# Design review: an antibody Fv against a DUF982 protein

The target, a DUF982 domain-containing protein from Phyllobacteriaceae: MTAKAFSRPIFVKDEDQTIREIACITDALEFLTKWPENRRGPIHNTAVRACQAAREGRLTVDGARNAFAGFARSVRIREAGPVSVEPWMITPKRGRMPI

The starting Fv, heavy and light chains: VH: QVQLPESGPRLVKPSETLSLTCSVSGESMSSGNTSWTWIRQHPGKGLEWIGNIYTSGSTNYSPSLKTRLTISIDTSKNQFYLRLNSATAADTAVYYCARSYYFDDDDPIFLFGMDVWGQGTTVTVSS VL: DIVMTQSPLSLPVTPGEPASISCRSSQSLLNIFGFDRLDWYLQKPGQSPQLLIYLAKLRDSGVPDRFSGSGSGTYFTLKISRVEAEDVGVYYCMQSIQSPITFGQGTKVEIK

A model of the two together, with the target as the first chain:
């Protein structure tokens, strides 16, 4: 495992219905690299770039975690883990996005 | 691949309404989470944000233009529009439309940059 | 409104040399998720603006890696490690942390 561990892991459902734990930058990049090329959009690409930036020390590790969490939500694969779900993971904040 | 041509009258008389159309080709406006933006550039000057519209129809307007400004969207025509009432010479500019993606939940974790721009259309407000 | 101040406003460059442009905001652009809502755009002569850097540090698709963004909070820098002739134009920073969206004044980069 690299030194870039998330403050809390993110759990995702794999294509074969297996729940995977994404606990660090390396786990996130491995998952994103395996994502089908024809289903890669701006959110996928931003998660990759954020994880790469965090690995290089240009972005916080939790920033990269939040980017991956956003990707996982956008493609509807995010799952509750074997432990309690954090409040922000189940309570989406209402509001308009800036521009 | 994705293109955003702007169109509309190039000459507008003072006090009339400036109306522009941005036609989106190469993608559907009804798919994905996108924000559609109008930007203008006065002669010899920098960029000025006018406003944007989300696919949902929600808008944000520049406060300096808000009382005269309407931005609208027609996803069935794959177009969005700018109307600026009571035009003055100060509205003379090149007008651009642009696209951004945004996050699908109500939490604005990511605002993606304006990664696609139209070629711009010059509008002159003159007698 | 957040005021965006660029420096320098004019930047003559020699091809092959590094270049650096700064952008200062009147308020923090850092959101609660650890991202600065700061973009860099290039407008080449006679062209529409094009995105270079978003979220202060991430390069858009197709942007050469000689372009890099850094900084956080209220002070940001765009660097070109080795300027090429095709890099001439006006560079703008832009904040999107709050409405109204505002741009810097622009930095004109040209070959000296």
């Amino acid at each position: 495992m690299t030194a870039k561990a998330f403050s809390r892991p993110i759990f995702v459902k794999d294509e074969d219905q297996t729940i995977r734990e994404i606990a660090c930058i390396t786990d996130a990049l491995e998952f994103l690299t395996k994502w089908p090329e024809n289903r890669r959009g701006p959110i996928h690409n931003t998660a990759v770039r954020a994880c790469q930036a965090a690995r290089e020390g240009r972005l916080t590790v939790d920033g990269a975690r939040n980017a991956f969490a956003g990707f996982a939500r956008s493609v509807r694969i995010r799952e509750a883990g074997p432990v309690s779900v954090e409040p922000w993971m189940i309570t989406p904040k209402r509001g308009r996005m800036p521009i | 691949q994705v293109q955003l041509p702007e169109s509309g009258p190039r000459l507008v008389k003072p006090s009339e309404t400036l109306s522009l159309t941005c036609s989106v080709s190469g993608e559907s406006m009804s798919s994905g989470n996108t924000s559609w933006t109008w930007i203008r550039q006065h002669p010899g000057k920098g960029l000025e944000w006018i406003g944007n519209i989300y696919t949902s129809g929600s808008t944000n307007y520049s406060p300096s233009l808000k009382t005269r400004l309407t931005i609208s969207i027609d996803t069935s025509k794959n177009q969005f529009y700018l109307r600026l009432n009571s035009a003055t010479a100060a509205d003379t500019a090149v007008y651009y439309c642009a696209r951004s993606y945004y996050f699908d939940d109500d939490d604005p974790i990511f605002l993606f940059g304006m990664d696609v721009w139209g070629q711009g259309t010059t509008v002159t407000v003159s007698s | 409104d957040i005021v965006m101040t660029q420096s320098p406003l004019s930047l003559p460059v020699t091809p092959g040399e590094p270049a650096s442009i700064s952008c200062r905001s009147s308020q923090s652009l850092l959101n609660i998720f650890g991202f600065d809502r700061l973009d860099w755009y290039l407008q080449k002569p006679g062209q529409s603006p094009q995105l270079l850097i978003y979220l202060a540090k991430l390069r858009d698709s197709g942007v050469p890696d000689r372009f890099s963004g850094s900084g956080s909070g209220t002070y940001f820098t765009l660097k070109i490690s080795r300027v090429e002739a095709e890099d001439v134009g006006v560079y703008y920073c832009m904040q999107s942390i709050q409405s109204p969206i505002t741009f810097g004044q622009g930095t004109k980069v040209e070959i000296k």

The site covered two helical stretches of the target, Pro42 to Ala53 and Asp62 to Ser74, along with loop residues Arg58, Leu59 and Arg78 and the tail from Lys93 to Ile99. Numbering runs sequentially along each chain, without an antibody scheme. All structures and outcomes here came from computation, and none from experiment. Each step was made on the incumbent, the best design up to that point, and compared with it.

## The hydrophobic residues of CDR-H3

The model suggested that heavy Leu111Ile left affinity about where it was. Leucine had packed against target Pro98 and Ile99, whereas isoleucine held no steady contact, so this grip on the tail probably contributed little. The incumbent stayed.

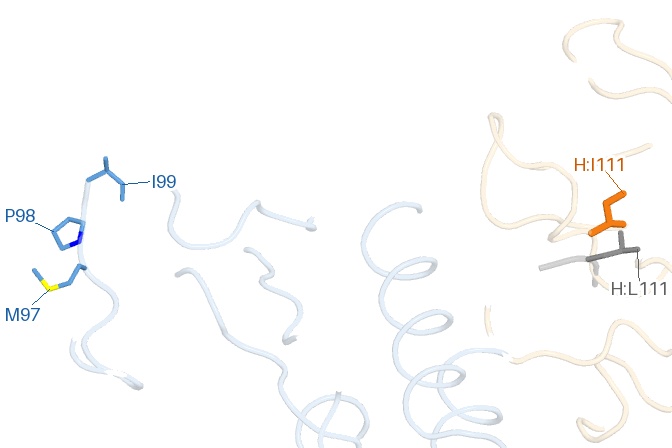
Heavy Leu111Ile beside target Met97, Pro98 and Ile99, with the old side chain gray, the new one orange and target residues blue. These views use one predicted model apiece and draw its polar contacts as dashes; a bond that most other predictions lack is treated as absent in the text.

Heavy Phe112Ile improved predicted binding and became the incumbent. Both side chains lay against target Pro42, Ile43 and Thr46. A compact aliphatic group may have suited this helical surface better than a ring, though the unchanged partners left the cause open.

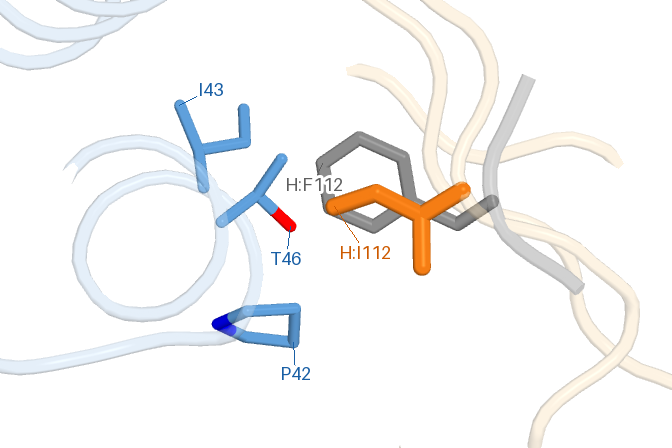
Heavy Phe112Ile with target Pro42, Ile43 and Thr46.

## CDR-H3 and the light-chain loops

With heavy Phe103Leu and light Phe35Asp/Asp60Pro in place, the binder was predicted to fall far short of the incumbent, and could not be placed reliably. Heavy Phe103 had rested on target Arg73 and Ser74, light Phe35 on Leu59, Gly63 and Ala67, and light Asp60 had grazed Arg49. Putting a charge on the nonpolar patch under Phe35 was plausibly costly, but no replacement could be singled out.

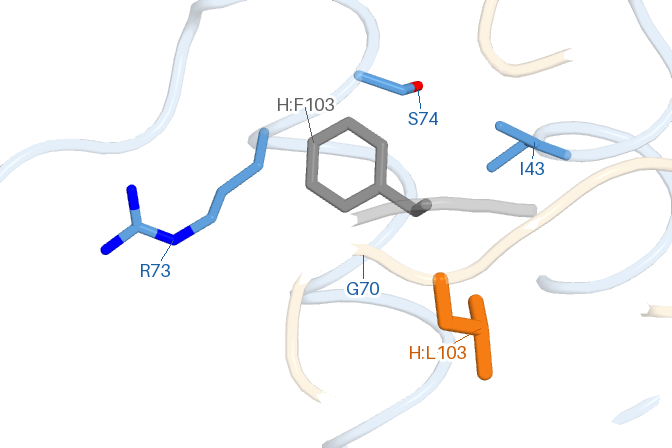
Heavy Phe103Leu, overlaid on the earlier pose, with target Ile43, Gly70, Arg73 and Ser74.

Heavy Phe110Ile with light Lys57Tyr greatly destabilized the modelled complex, leaving no trustworthy pose. Phe110 had spanned target Ile43, Thr46, Ala67 and Gly70, and Lys57 had hydrogen-bonded to the backbone of Arg58. Either a shorter reach across the helices or the loss of that bond could have been responsible.

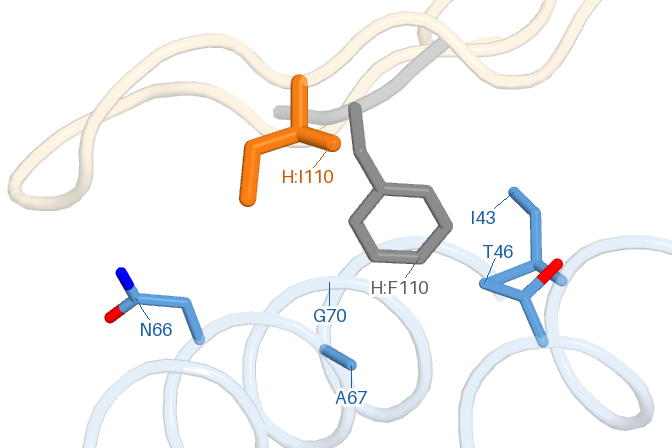
Heavy Phe110Ile with target Ile43, Thr46, Ala67 and Gly70.

For heavy Tyr101Arg/Phe103Tyr/Asp105Ser, the model suggested much lower affinity and settled on no convincing arrangement. Tyr101 had covered target Pro42, Phe103 had met Arg73 and Ser74, and Asp105 had no lasting partner. The replacements added two units of positive charge opposite an arginine-rich site, one possible reason for their joint effect.

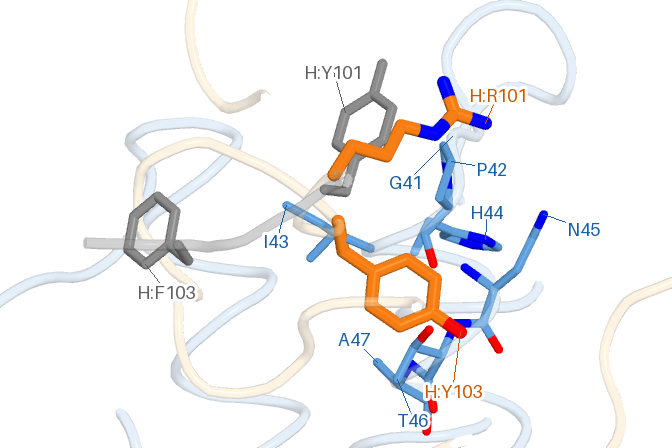
Heavy Phe103Tyr and Tyr101Arg, overlaid on the earlier pose, with the target stretch from Gly41 to Ala47.

Heavy Tyr101His/Asp107Gly with light Gly34Ser did essentially nothing to predicted binding. Histidine kept the contact with target Pro42, glycine gave up a salt bridge to Arg73, and serine brushed Thr60 and Gly63 as well as Leu59. As the pose shifted, light Phe35 gained Ala50, while heavy Phe103 lost Arg73 and heavy Phe110 lost Thr46. These changes may have offset one another, and the incumbent stayed.

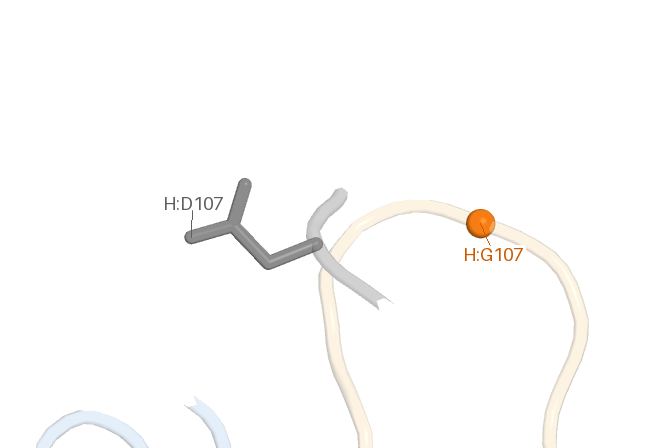
Heavy Asp107Gly, with the old binder overlaid on the new pose and no target residue near enough to draw.

## The light chain around target Arg49 and Leu59

With light Arg59Tyr, in CDR-L2, the binder roughly matched the incumbent in the prediction and was not adopted. Both residues hydrogen-bonded to target Arg49 through their backbone, which probably explained the tolerance. The pose moved, with light Phe35 picking up Ala50 and heavy Phe110 leaving Thr46.

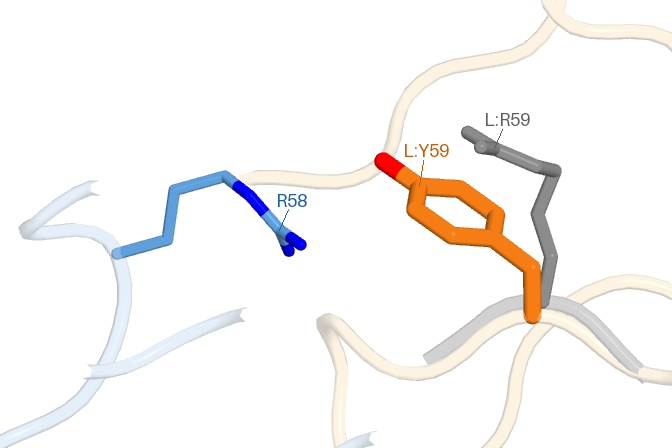
Light Arg59Tyr near target Arg58, with the old binder overlaid on the new pose.

Light Asp60Lys, next door, severely destabilized the predicted complex, and no dependable pose emerged. Aspartate had only skimmed target Arg49, but charges act at a distance, and lysine may have been repelled there. An effect on the shape of CDR-L2 was also possible.

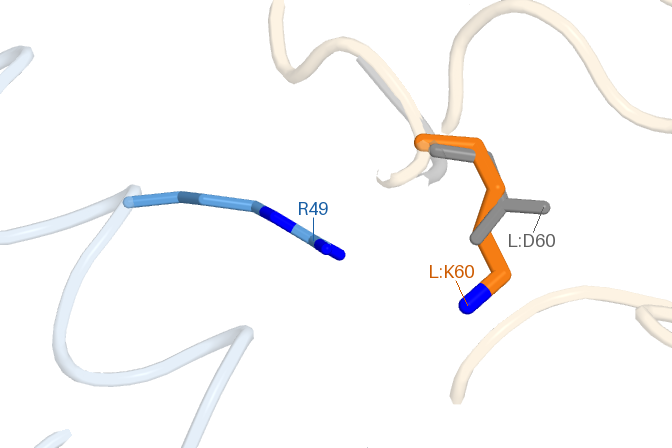
Light Asp60Lys, overlaid on the earlier pose, with target Arg49.

The model suggested that light Gly34Val, in CDR-L1, left affinity far lower, with the placement uncertain. Glycine had made only glancing contact with target Leu59. Since serine had been tolerated here alongside other replacements, valine's branched bulk may have crowded the interface or strained the loop.

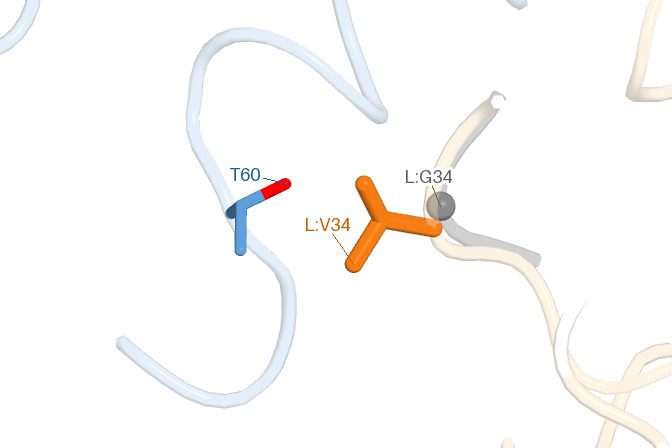
Light Gly34Val, overlaid on the earlier pose, with target Thr60.

## CDR-H3 along the target helices

Heavy Asp105Thr/Pro108Gly improved predicted binding and was carried forward. Neither original residue had a steady contact, whereas threonine lightly touched target Asn66 and Arg73, and glycine brushed Gly95, Arg96 and Met97. In the shifted pose, heavy Phe103 left Arg73 and took over Thr46 and Ala67 from heavy Phe110, while the backbone of heavy Asp104 hydrogen-bonded to Arg73. A more flexible loop may have allowed this reseating, but the two replacements were not separated.

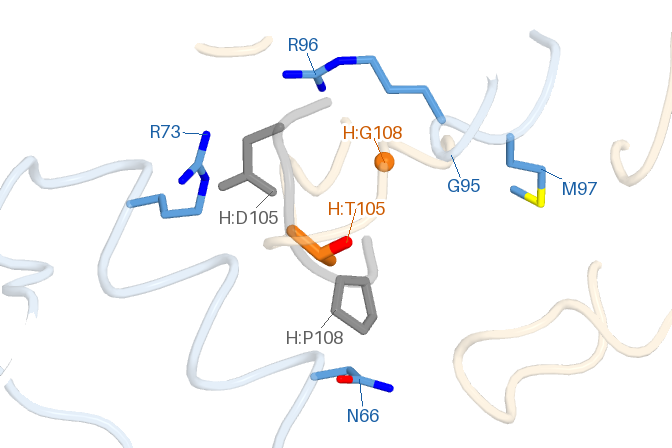
Heavy Asp105Thr/Pro108Gly near target Asn66, Arg73 and Gly95 to Met97, with the old binder overlaid on the new pose.

With heavy Tyr101His/Phe103Leu, the binder was expected to underperform the incumbent. Histidine retained target Pro42 and Ile43, but leucine reached only Gly70, where phenylalanine had also covered Ile43, Thr46 and Ala67. That shrinkage was the likelier cause, though it was not isolated. Heavy Asp104 gained packing on Arg73, while heavy Asn60 lost Ile99 and light Phe35 lost Ala50.

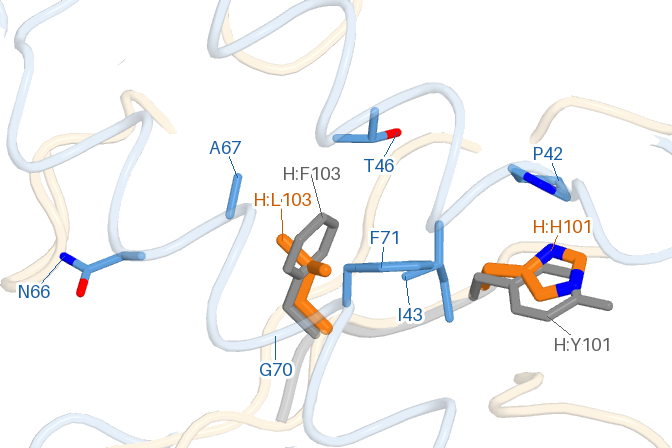
Heavy Tyr101His/Phe103Leu with target Pro42, Ile43, Thr46, Ala67 and Gly70.

## The helical face and the target's tail

Light Tyr54Trp, a framework replacement, strongly destabilized the computed complex and yielded no credible pose. Tyrosine had packed against target Thr46 and hydrogen-bonded to both Thr46 and Arg49. Tryptophan is bulkier and lacks the hydroxyl, so it probably could not reproduce that geometry.

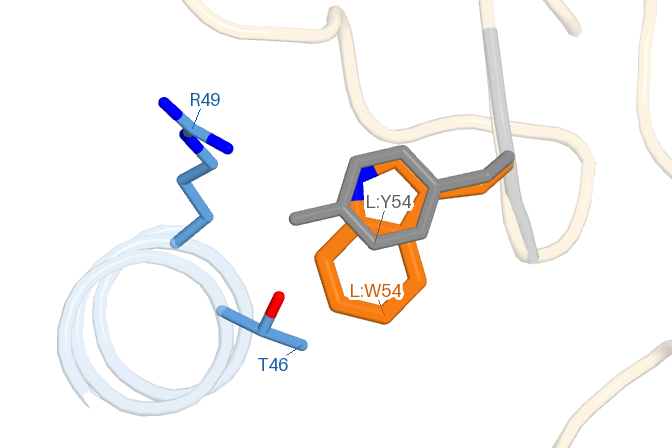
Light Tyr54Trp, overlaid on the earlier pose, with target Thr46 and Arg49.

For heavy Tyr101Phe/Leu111Arg with light Asp60Glu, the model suggested far weaker affinity. Phenylalanine kept target Pro42 but lost Ile43, and heavy Asp104 lost a salt bridge to Arg96. Yet arginine kept the packing on Ile99 and added a hydrogen bond to its backbone, and glutamate formed a salt bridge with Arg49. The contacts did not explain so large a drop.

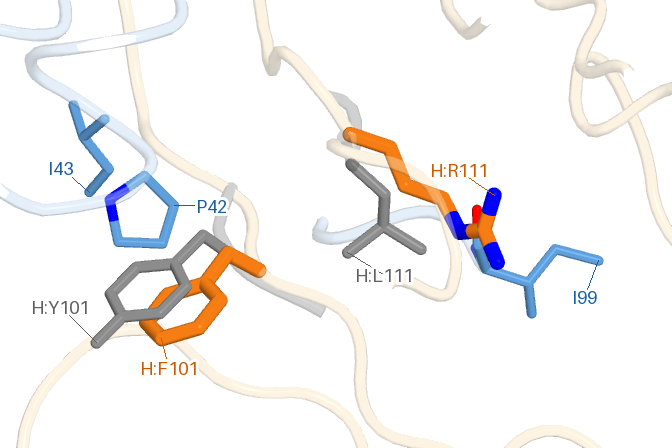
Heavy Tyr101Phe/Leu111Arg with target Pro42, Ile43 and Ile99.

Light Phe35Leu reduced predicted binding relative to the incumbent. Leucine still met target Leu59 and Gly63 but missed Ala50, which light Leu58 picked up. The broader ring apparently filled this shallow nonpolar patch better.

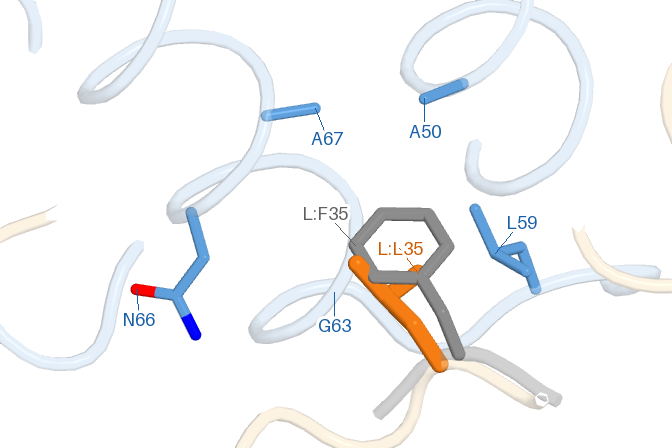
Light Phe35Leu with target Ala50, Leu59, Gly63, Asn66 and Ala67.

With heavy Tyr54Phe/Ile112Leu and light Ile101His, the binder was predicted to outperform the incumbent, and replaced it. Leu112 packed against target Thr46, where isoleucine had by then only grazed Pro42, Ile43 and Thr46. Contact with target Ile99 loosened: heavy Phe54 lost the hydrogen bond to its backbone, light His101 merely brushed it, and heavy Trp49 and Asn60 let go. Meanwhile heavy Asp106 gained a salt bridge to Arg73 and light Lys57 packed against Leu59. Closer engagement of the site's core may have outweighed the tail, but the credit belonged to the set.

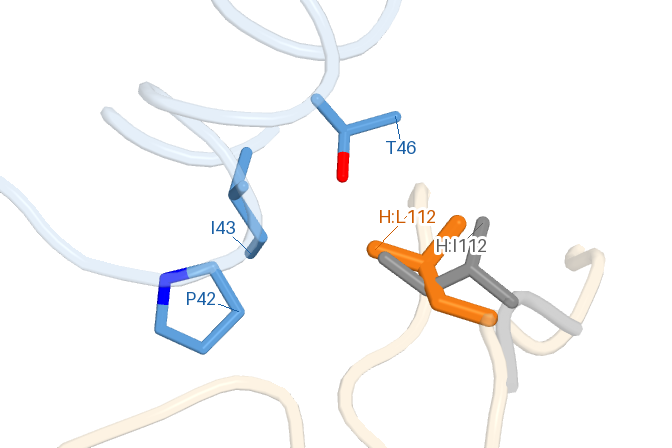
Heavy Ile112Leu with target Pro42, Ile43 and Thr46.

## The resulting interface

The best design overall carried heavy Tyr54Phe/Asp105Thr/Pro108Gly/Phe112Leu and light Ile101His. It was predicted to bind far better than the start, with a confidently modelled interface.

Its sequence: VH: QVQLPESGPRLVKPSETLSLTCSVSGESMSSGNTSWTWIRQHPGKGLEWIGNIFTSGSTNYSPSLKTRLTISIDTSKNQFYLRLNSATAADTAVYYCARSYYFDTDDGIFLLGMDVWGQGTTVTVSS VL: DIVMTQSPLSLPVTPGEPASISCRSSQSLLNIFGFDRLDWYLQKPGQSPQLLIYLAKLRDSGVPDRFSGSGSGTYFTLKISRVEAEDVGVYYCMQSIQSPHTFGQGTKVEIK

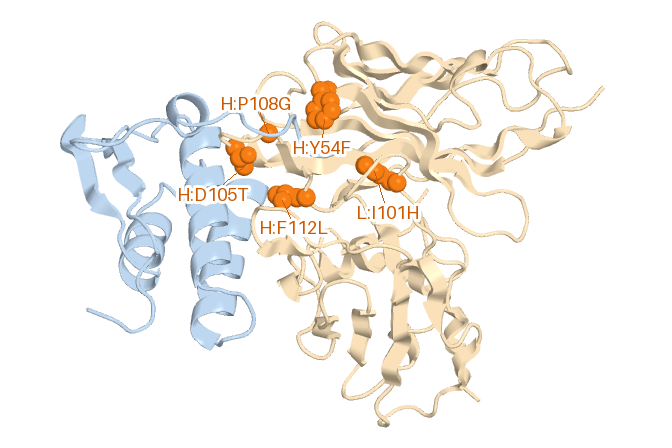
The whole final complex, with the target pale blue, the binder pale orange and side chains that differ from the start as orange spheres.

## What this target wants

The predictions favored aromatic rings over the target's small helical residues: heavy Phe103 across Ile43, Thr46, Ala67 and Gly70, and light Phe35 across Ala50, Leu59, Gly63 and Ala67. Beside them, they favored an aliphatic side chain at heavy 112 and a ring at heavy 101, against Pro42.

Polar contacts framed this core. Light Tyr54 bonded to target Thr46 and Arg49, light Ser61 to Arg49, and light Lys57 to the Arg58 backbone. Heavy Asp104 and Asp106 paired with target Arg73, and Asp106 also with Arg78. Heavy Thr105 and Gly108 were favored as a pair, while contacts with the target's tail appeared negotiable.

In the light chain, the predictions argued against tryptophan at 54, lysine at 60, valine at 34 and leucine at 35. Every variant that introduced arginine into CDR-H3 or shrank heavy Phe103 also fared worse in the model, although those replacements were only seen in combinations.